# Editing a nanobody against a DUF2442 domain-containing protein

The target, a DUF2442 domain-containing protein from the Terrabacteria group: MERHQLFRVTKFKVVDDYTLRIRFDDGSEQTIDFLPVLYGPVFGPLRDKKLFAQVQLIAYAGCLEWPNGADFDPETLRNWPLYKDAIIANRQMFLEPVI

The starting nanobody, numbered sequentially along the chain: QVQLVETGGGLVQAGGSLRLSCAASGRTDEIRVMAWFRQAPGTEREFVALIIILLGRQYADSVKGRFVISRDNDKNMAYLQMNSLKSEDTAIYYCGAIVRPGGRNLGDPSSVNYWGQGTQVTVSS

Predicted starting complex, target first:
Amino acid sequence: MERHQLFRVTKFKVVDDYTLRIRFDDGSEQTIDFLPVLYGPVFGPLRDKKLFAQVQLIAYAGCLEWPNGADFDPETLRNWPLYKDAIIANRQMFLEPVI
Amino acid sequence: QVQLVETGGGLVQAGGSLRLSCAASGRTDEIRVMAWFRQAPGTEREFVALIIILLGRQYADSVKGRFVISRDNDKNMAYLQMNSLKSEDTAIYYCGAIVRPGGRNLGDPSSVNYWGQGTQVTVSS
């Protein structure tokens, strides 16, 4: 059985208002529209297009981070089609800010 | 019920690295957050890092830039990659699982529903 690998983001490009094209260390890409998951105190502010566009690649962690500290697990991004519906269903349960 | 077992602790030189693992078993479908806390002698448990299942991660300021939490969802494993270790990082590291997060400060130890036994990390100069 193949072991699950921990993915790292290696590149990204903003390709539309809330859409990123993301490259991973296994050579794969995902093009993700984030608008459907931008809810709650952490992710909701990212509906501001200017704030969303300020996303950065955090090289030591292999992840994308927005200026307010929001990020997604790279494994979630890499397998976005498998998790999108669950993320949307779960957003109400994790609306409170952490620390 | 949820059981957590930490592994990967040990003795390391300052500037070195360690990777901690936390294996979750039991009712793992109930877990909403996995976290690492640590406790040095004479102190309270302090927050290190957390990952909200399928969502994002948060870190204590003292470890941001040096530690990375990650998760293997298929195996119910959480990891803490600790780089650029300092003597101040010496502590027992505890894995925690939160199943009922609503309205709580997730960095408070009282928010944790299940704890592992802990694993010692010792950073020598």

Every structure and effect on binding described here comes from computation, not experiment.

## 1. Arg32Ile

Which way does predicted binding move after Arg32Ile? It stays about flat, so the starting design remains the baseline. In the binder's CDR1, arginine rests against target Met93, whereas isoleucine meets target Leu95. One hydrophobic contact replaces another, which suggests that the positive charge is dispensable here.

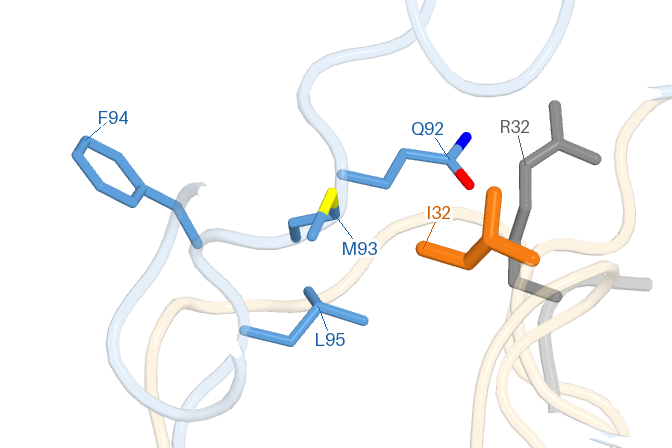
Arg32Ile beside target Met93, Phe94 and Leu95, with the old side chain gray, the new one orange and target residues blue. Only one of the repeated predictions is pictured each time, with dashes for its possible hydrogen bonds; the text goes by what most predictions agree on, which may be fewer bonds.

## 2. Ile53Tyr and Asn105Lys

Is the variant with Ile53Tyr and Asn105Lys expected to hold the target as well as before? Yes, and even better, so both edits enter the baseline.

In CDR2, Ile53 has no lasting target contact, and tyrosine only grazes target Asn90. In CDR3, Asn105 skims target Ile99, while lysine settles against it, plausibly because its longer hydrocarbon stem suits a nonpolar neighbor. Binder Leu50 and Leu106 also gain contacts with target Val98 and Glu96, respectively. Neither edit can be credited alone.

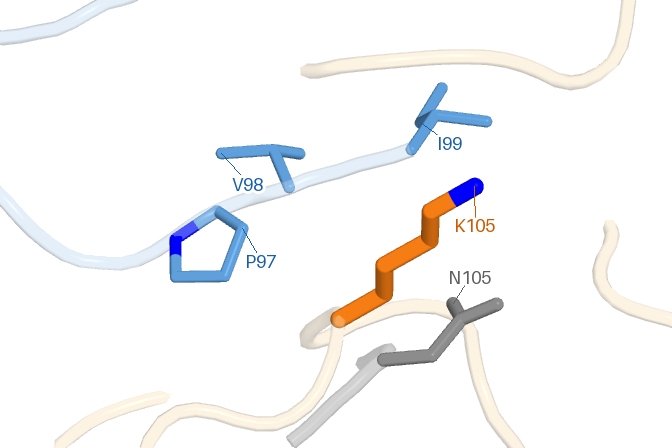
Asn105Lys with target Pro97, Val98 and Ile99.

## 3. Tyr59Phe

How does Tyr59Phe compare with the baseline in predicted affinity? It falls short and is set aside. Removing the hydroxyl from this CDR2 residue ends a faint contact with target Ile99. Elsewhere, binder Lys64 loses its salt bridge to target Glu65, although binder Asp72 gains a hydrogen bond to target His4. The cost may therefore be indirect, arising from a shift in how the binder sits.

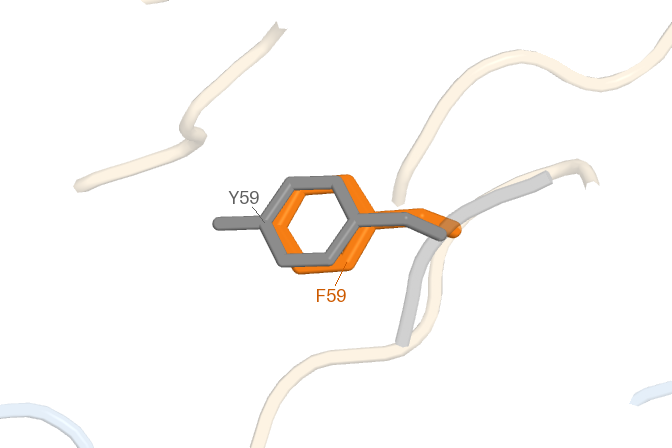
Tyr59Phe, with no target residue near enough to be drawn.

## 4. Leu55Gly

What happens to computed binding after Leu55Gly? It drops sharply, and the baseline stands. Leu55, in CDR2, lies against target Phe94 and makes a backbone hydrogen bond with target Asp73. With glycine, the binder cannot be placed reliably on the target. Glycine could still make that bond in principle, so the likely losses are leucine's hydrophobic bulk and its restraint on the loop.

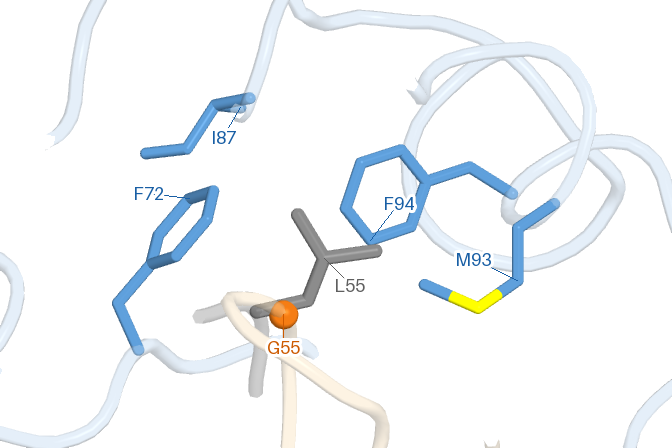
Leu55Gly with target Phe72, Ile87, Met93 and Phe94.

## 5. Arg32Lys and Lys105Asn

With Arg32Lys and Lys105Asn, is the modelled hold as good as before? No, it is far weaker, and neither edit is kept.

In this baseline, Arg32 touches target Met93 and hydrogen bonds to target Asn90. Lysine retains only the Met93 contact. Back at asparagine, binder position 105 lets go of target Ile99, and binder Phe47 and Leu50 lose their contacts with target Ile99 and Val98. A looser grip on the target's C-terminal tail is a plausible cause, but the two edits cannot be separated here.

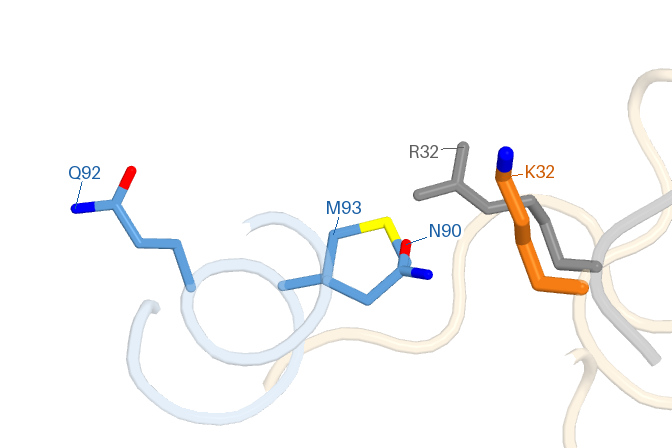
Arg32Lys with target Asn90, Gln92 and Met93.

## 6. Leu55Gly and Lys105Asn

Where does the pairing of Leu55Gly and Lys105Asn stand in predicted affinity? Far below the baseline, which is retained. The edits remove the side chains that meet target Phe94 and Ile99, and no dependable bound arrangement emerges. Leu55Gly has that effect by itself, so this variant says little about position 105.

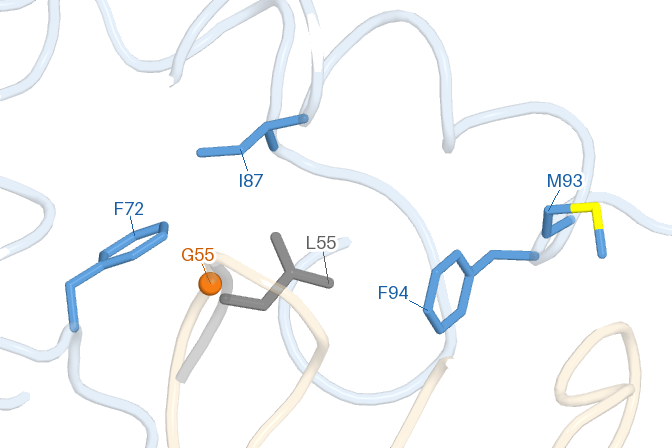
Leu55Gly near target Phe72, Ile87, Met93 and Phe94.

## 7. Gly107Thr

Does predicted binding rise, fall or stay level after Gly107Thr? It falls steeply, and the edit is dropped. Gly107, in CDR3, forms a backbone-to-backbone hydrogen bond with target Val98. With threonine, the modelled complex becomes uncertain. Glycine allows close approach and unusual backbone angles, and a side chain may interfere with either.

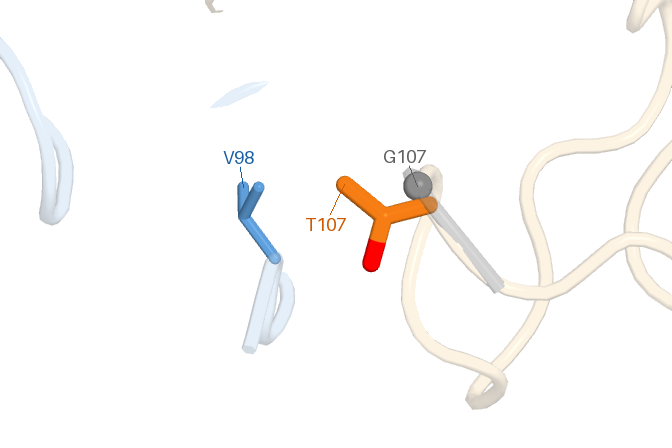
Gly107Thr beside target Val98.

## 8. Leu50Phe

Does Leu50Phe hold the target as well as before in the model? No, it holds less well, so leucine stays. Leu50, in CDR2, sits against target Val98, while phenylalanine meets target Val42 instead. Binder Gln58 and Lys105 also lose contact with target Val98 and Ile99, respectively. The larger ring may displace the tail, at a cost that binder Leu55's new contacts with target Phe43 and Phe72 do not repay.

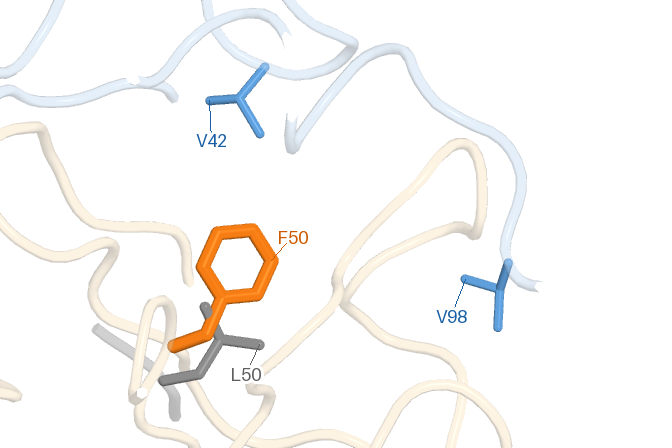
Leu50Phe with target Val42 and Val98.

## 9. Tyr53Gln and Gln58Ser

How does the variant with Tyr53Gln and Gln58Ser measure up in computed affinity? It trails the baseline and is not carried forward. Both edits are in CDR2. Gln53 loses tyrosine's light touch on target Asn90. Gln58 lies along target Val98 and Ile99, but the shorter serine only brushes Val98. Both replacements offer less surface for packing, and either could be responsible.

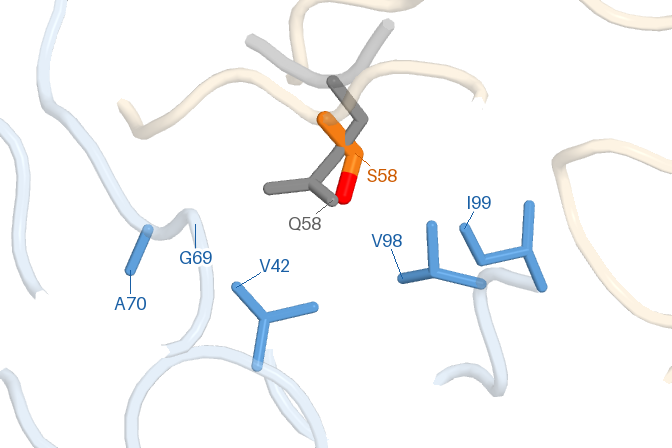
Gln58Ser with target Val42, Gly69, Val98 and Ile99.

## 10. Ile52Leu

Which way does modelled binding go after Ile52Leu? Up, and this variant becomes the baseline.

In CDR2, isoleucine contacts target Met93, whereas leucine reaches both Met93 and Phe94. The neighboring binder Tyr53 now nestles against target Ile87 and Asn90, hydrogen bonding to the latter. In exchange, binder Leu54 leaves target Tyr83 and Ala86, and binder Arg57 loses a backbone hydrogen bond to target Asp71. Leucine is the same size as isoleucine but branches farther from the backbone, so a better shape match probably explains the gain.

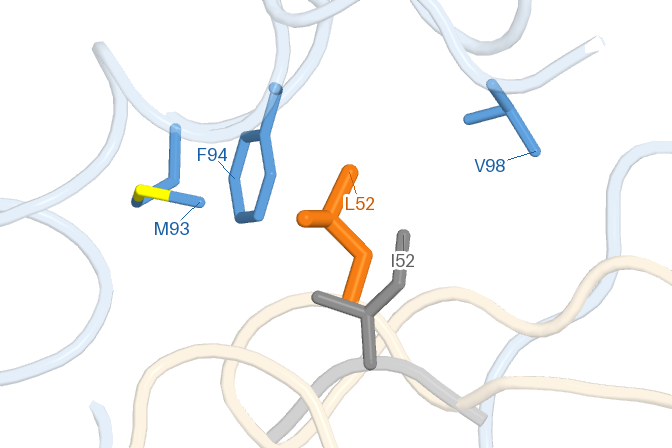
Ile52Leu with target Met93, Phe94 and Val98.

## 11. Leu52Ile and Gly103Lys

Is the predicted hold preserved with Leu52Ile and Gly103Lys? No, it is much weaker, and the baseline stands. Isoleucine gives up leucine's contacts with target Met93 and Phe94 and merely skims target Val98, while binder Tyr53 loses target Ile87 and Asn90. In CDR3, position 103 grazes target Glu96 and Pro97 as either glycine or lysine. Undoing the leucine fit probably contributes, but the lysine may also be costly.

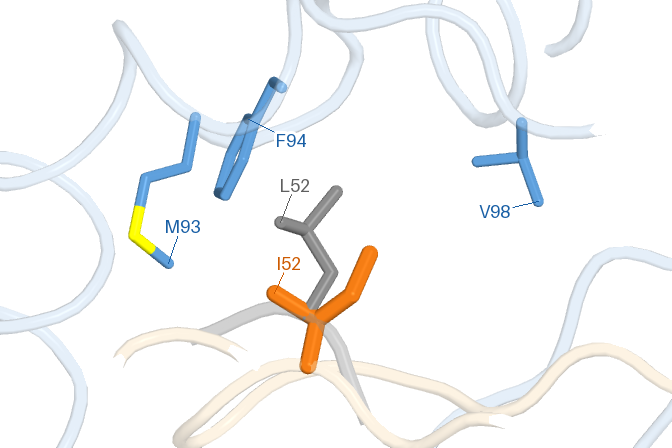
Leu52Ile with target Met93, Phe94 and Val98.

## 12. Arg32Gln and Leu55Gly

How do Arg32Gln and Leu55Gly together compare with the baseline in expected affinity? They fall far short and are discarded. Arg32 touches target Met93, and Leu55 now fills a largely hydrophobic pocket lined by target Val37, Phe72, Thr76, Trp80, Ile87 and Phe94. The variant has no trustworthy placement. Emptying that pocket could be enough, leaving the glutamine's effect unknown.

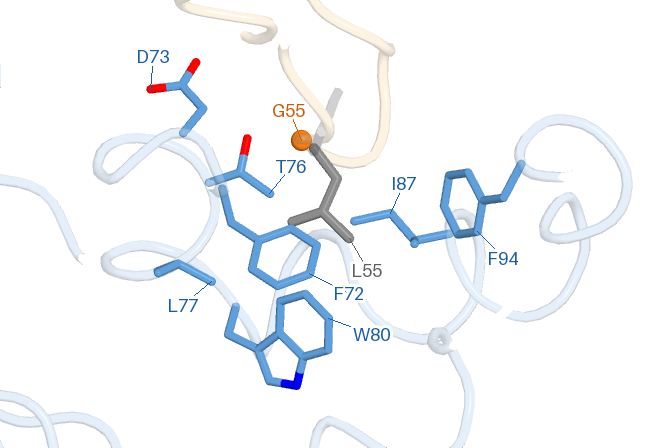
Leu55Gly, laid onto the earlier design's pose, with target Phe72, Asp73, Thr76, Trp80, Ile87 and Phe94.

## 13. Gly103Lys

What does Gly103Lys alone do to predicted binding? It lowers it greatly, so glycine stays. Gly103 lightly touches target Glu96 and Pro97, and lysine keeps only a glancing contact with Glu96, forming no salt bridge despite the opposite charges. These small changes do not explain so large a drop. CDR3 may need glycine here to adopt its shape.

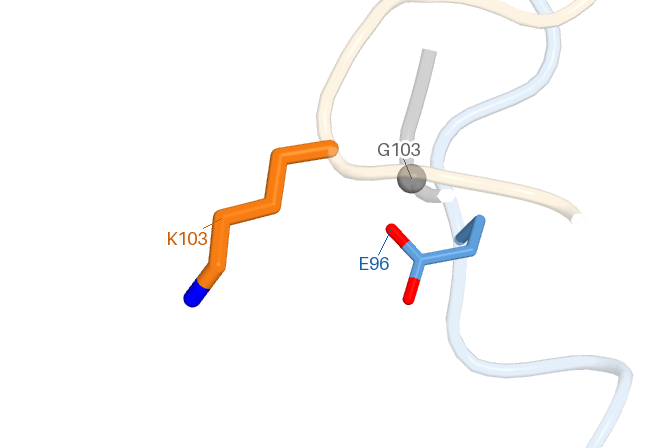
Gly103Lys beside target Glu96.

## 14. Leu55Gly

With Leu55Gly alone on the current baseline, is the computed hold as good as before? No, it is far poorer, and the edit is rejected. Leucine fills the pocket around target Phe72, Trp80 and Phe94, and without it the binder again has no reliable position. Leu52's contact with target Phe94 apparently cannot compensate, which supports Leu55 as an anchor.

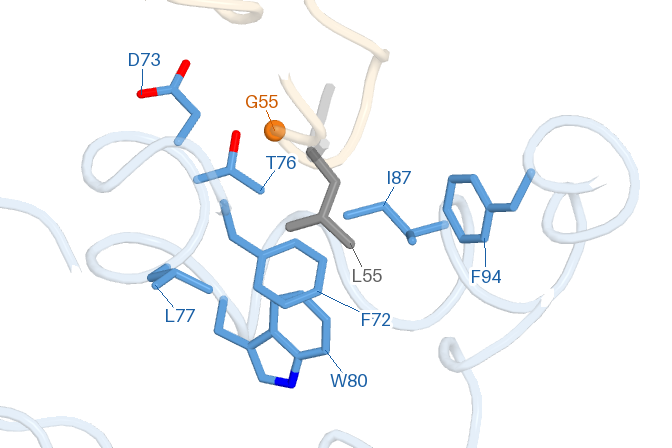
Leu55Gly, superimposed on the earlier design's pose, with target Phe72, Leu77, Trp80, Ile87 and Phe94.

## 15. Gly107Arg

Where does Gly107Arg stand in modelled affinity? Far behind the baseline, which is unchanged. Glycine's backbone bond to target Val98 disappears, and arginine finds no stable contact in its place. Binder Phe47, Leu50 and Leu52 also lose target Ile99, Val98 and Met93, respectively. As with threonine, a side chain here seems to disturb the fit against the tail.

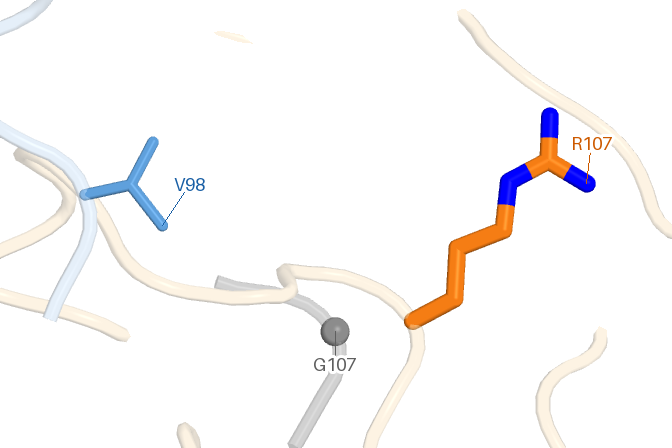
Gly107Arg beside target Val98.

## 16. Arg32Gln and Gly103Lys

How does predicted binding respond to Arg32Gln and Gly103Lys? It goes down sharply, and neither edit is adopted. Glutamine keeps arginine's contact with target Met93, while Lys103 brushes target Glu96 but loses Pro97. Binder Leu52 and Leu55 also lose target Phe94 and Val37, respectively. Gly103Lys causes a large predicted drop alone, so the glutamine need not be at fault.

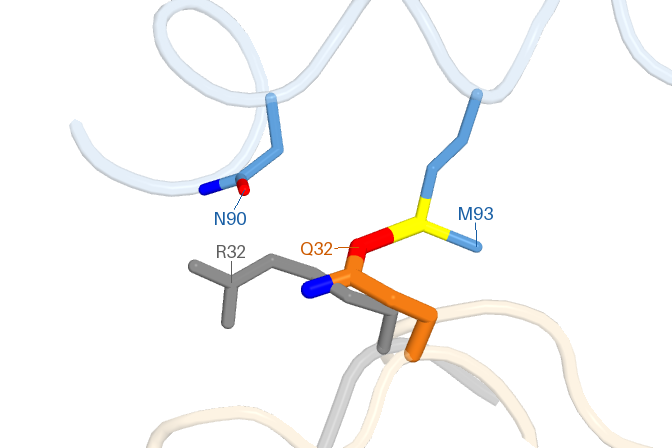
Arg32Gln with target Asn90 and Met93.

## 17. Gly107Gln

Is Gly107Gln expected to hold the target as firmly as before? No, much less firmly, so the baseline remains. Glutamine does reach target Ile99, but the backbone bond to target Val98 is gone, along with the same Phe47, Leu50 and Leu52 contacts that the binder loses with arginine. A new side-chain contact appears to be a poor trade for close backbone pairing.

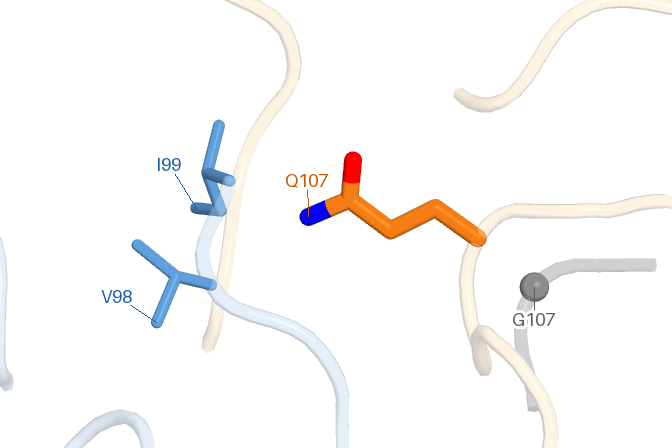
Gly107Gln with target Val98 and Ile99.

## 18. Gly107Thr

How does Gly107Thr compare with the current baseline in predicted affinity? It falls far below and is set aside. Where glycine bonds to the backbone of target Val98, threonine again leaves the complex unresolved. Branched, charged and long neutral side chains all fare badly here, suggesting that having a side chain matters more than its chemistry.

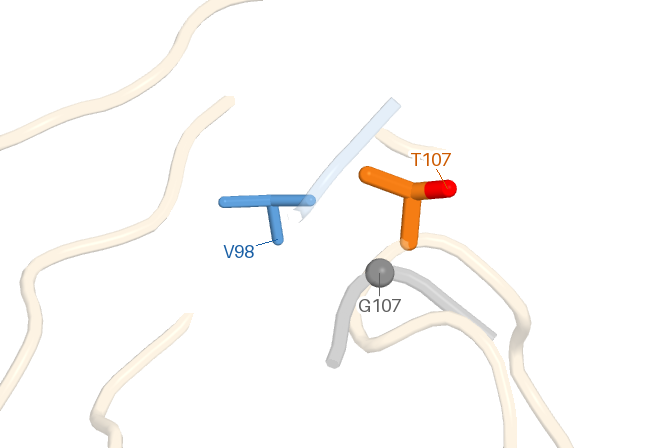
Gly107Thr next to target Val98.

## 19. Tyr53Met

Which way does computed binding move after Tyr53Met? Up, and the edit joins the baseline.

Tyrosine contacts target Ile87, Asn90 and Met93, with a hydrogen bond to Asn90. Methionine gives up that bond and Ile87, stays against Asn90 and Met93, and adds Phe94. Its flexible, nonpolar chain may follow this helical surface better than a rigid ring. Elsewhere, binder Phe47 gains target Val98 and binder Leu54 regains target Tyr83. Binder Val68 leaves target Tyr60 and Ala61, and binder Leu106 loses a backbone bond to target Val98.

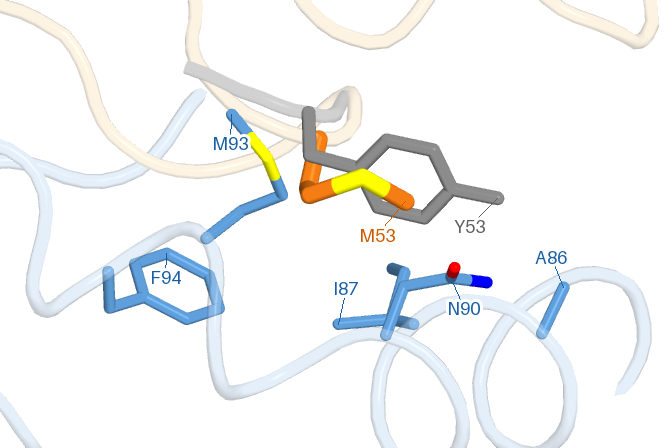
Tyr53Met with target Ala86, Ile87, Asn90, Met93 and Phe94.

## The resulting design

The best design carries Ile52Leu, Ile53Met and Asn105Lys relative to the start. It is predicted to bind far better, with a confidently modelled interface.

Its sequence: QVQLVETGGGLVQAGGSLRLSCAASGRTDEIRVMAWFRQAPGTEREFVALILMLLGRQYADSVKGRFVISRDNDKNMAYLQMNSLKSEDTAIYYCGAIVRPGGRKLGDPSSVNYWGQGTQVTVSS

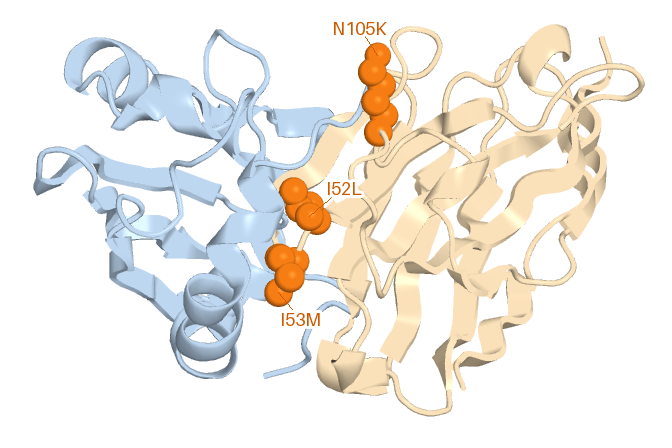
The whole final complex, with the target pale blue, the binder pale orange and side chains that differ from the start as orange spheres.

## What this target wants from a binder

The predictions favor a nonpolar CDR2. Binder Leu55 fills the pocket around target Phe72, Trp80 and Phe94, while its backbone bonds to target Asp73. Beside it, leucine at 52 and methionine at 53 cover target Met93 and Phe94, and are preferred over isoleucine and tyrosine, respectively.

They also favor a close fit to the target's tail, from Glu96 to Ile99. Binder Gly107 pairs with its backbone, Leu50 and Gln58 lie against target Val98, and Lys105 reaches target Ile99. The support for Gln58 and Lys105 comes only from paired edits. Salt bridges from binder Arg57 to target Asp71 and binder Lys64 to target Glu65 are present, though not tested directly, and position 32 tolerates isoleucine in the starting design.

The predictions argue most strongly against glycine at binder position 55, a side chain at 107 and lysine at 103. They also disfavor phenylalanine in place of Leu50 or Tyr59.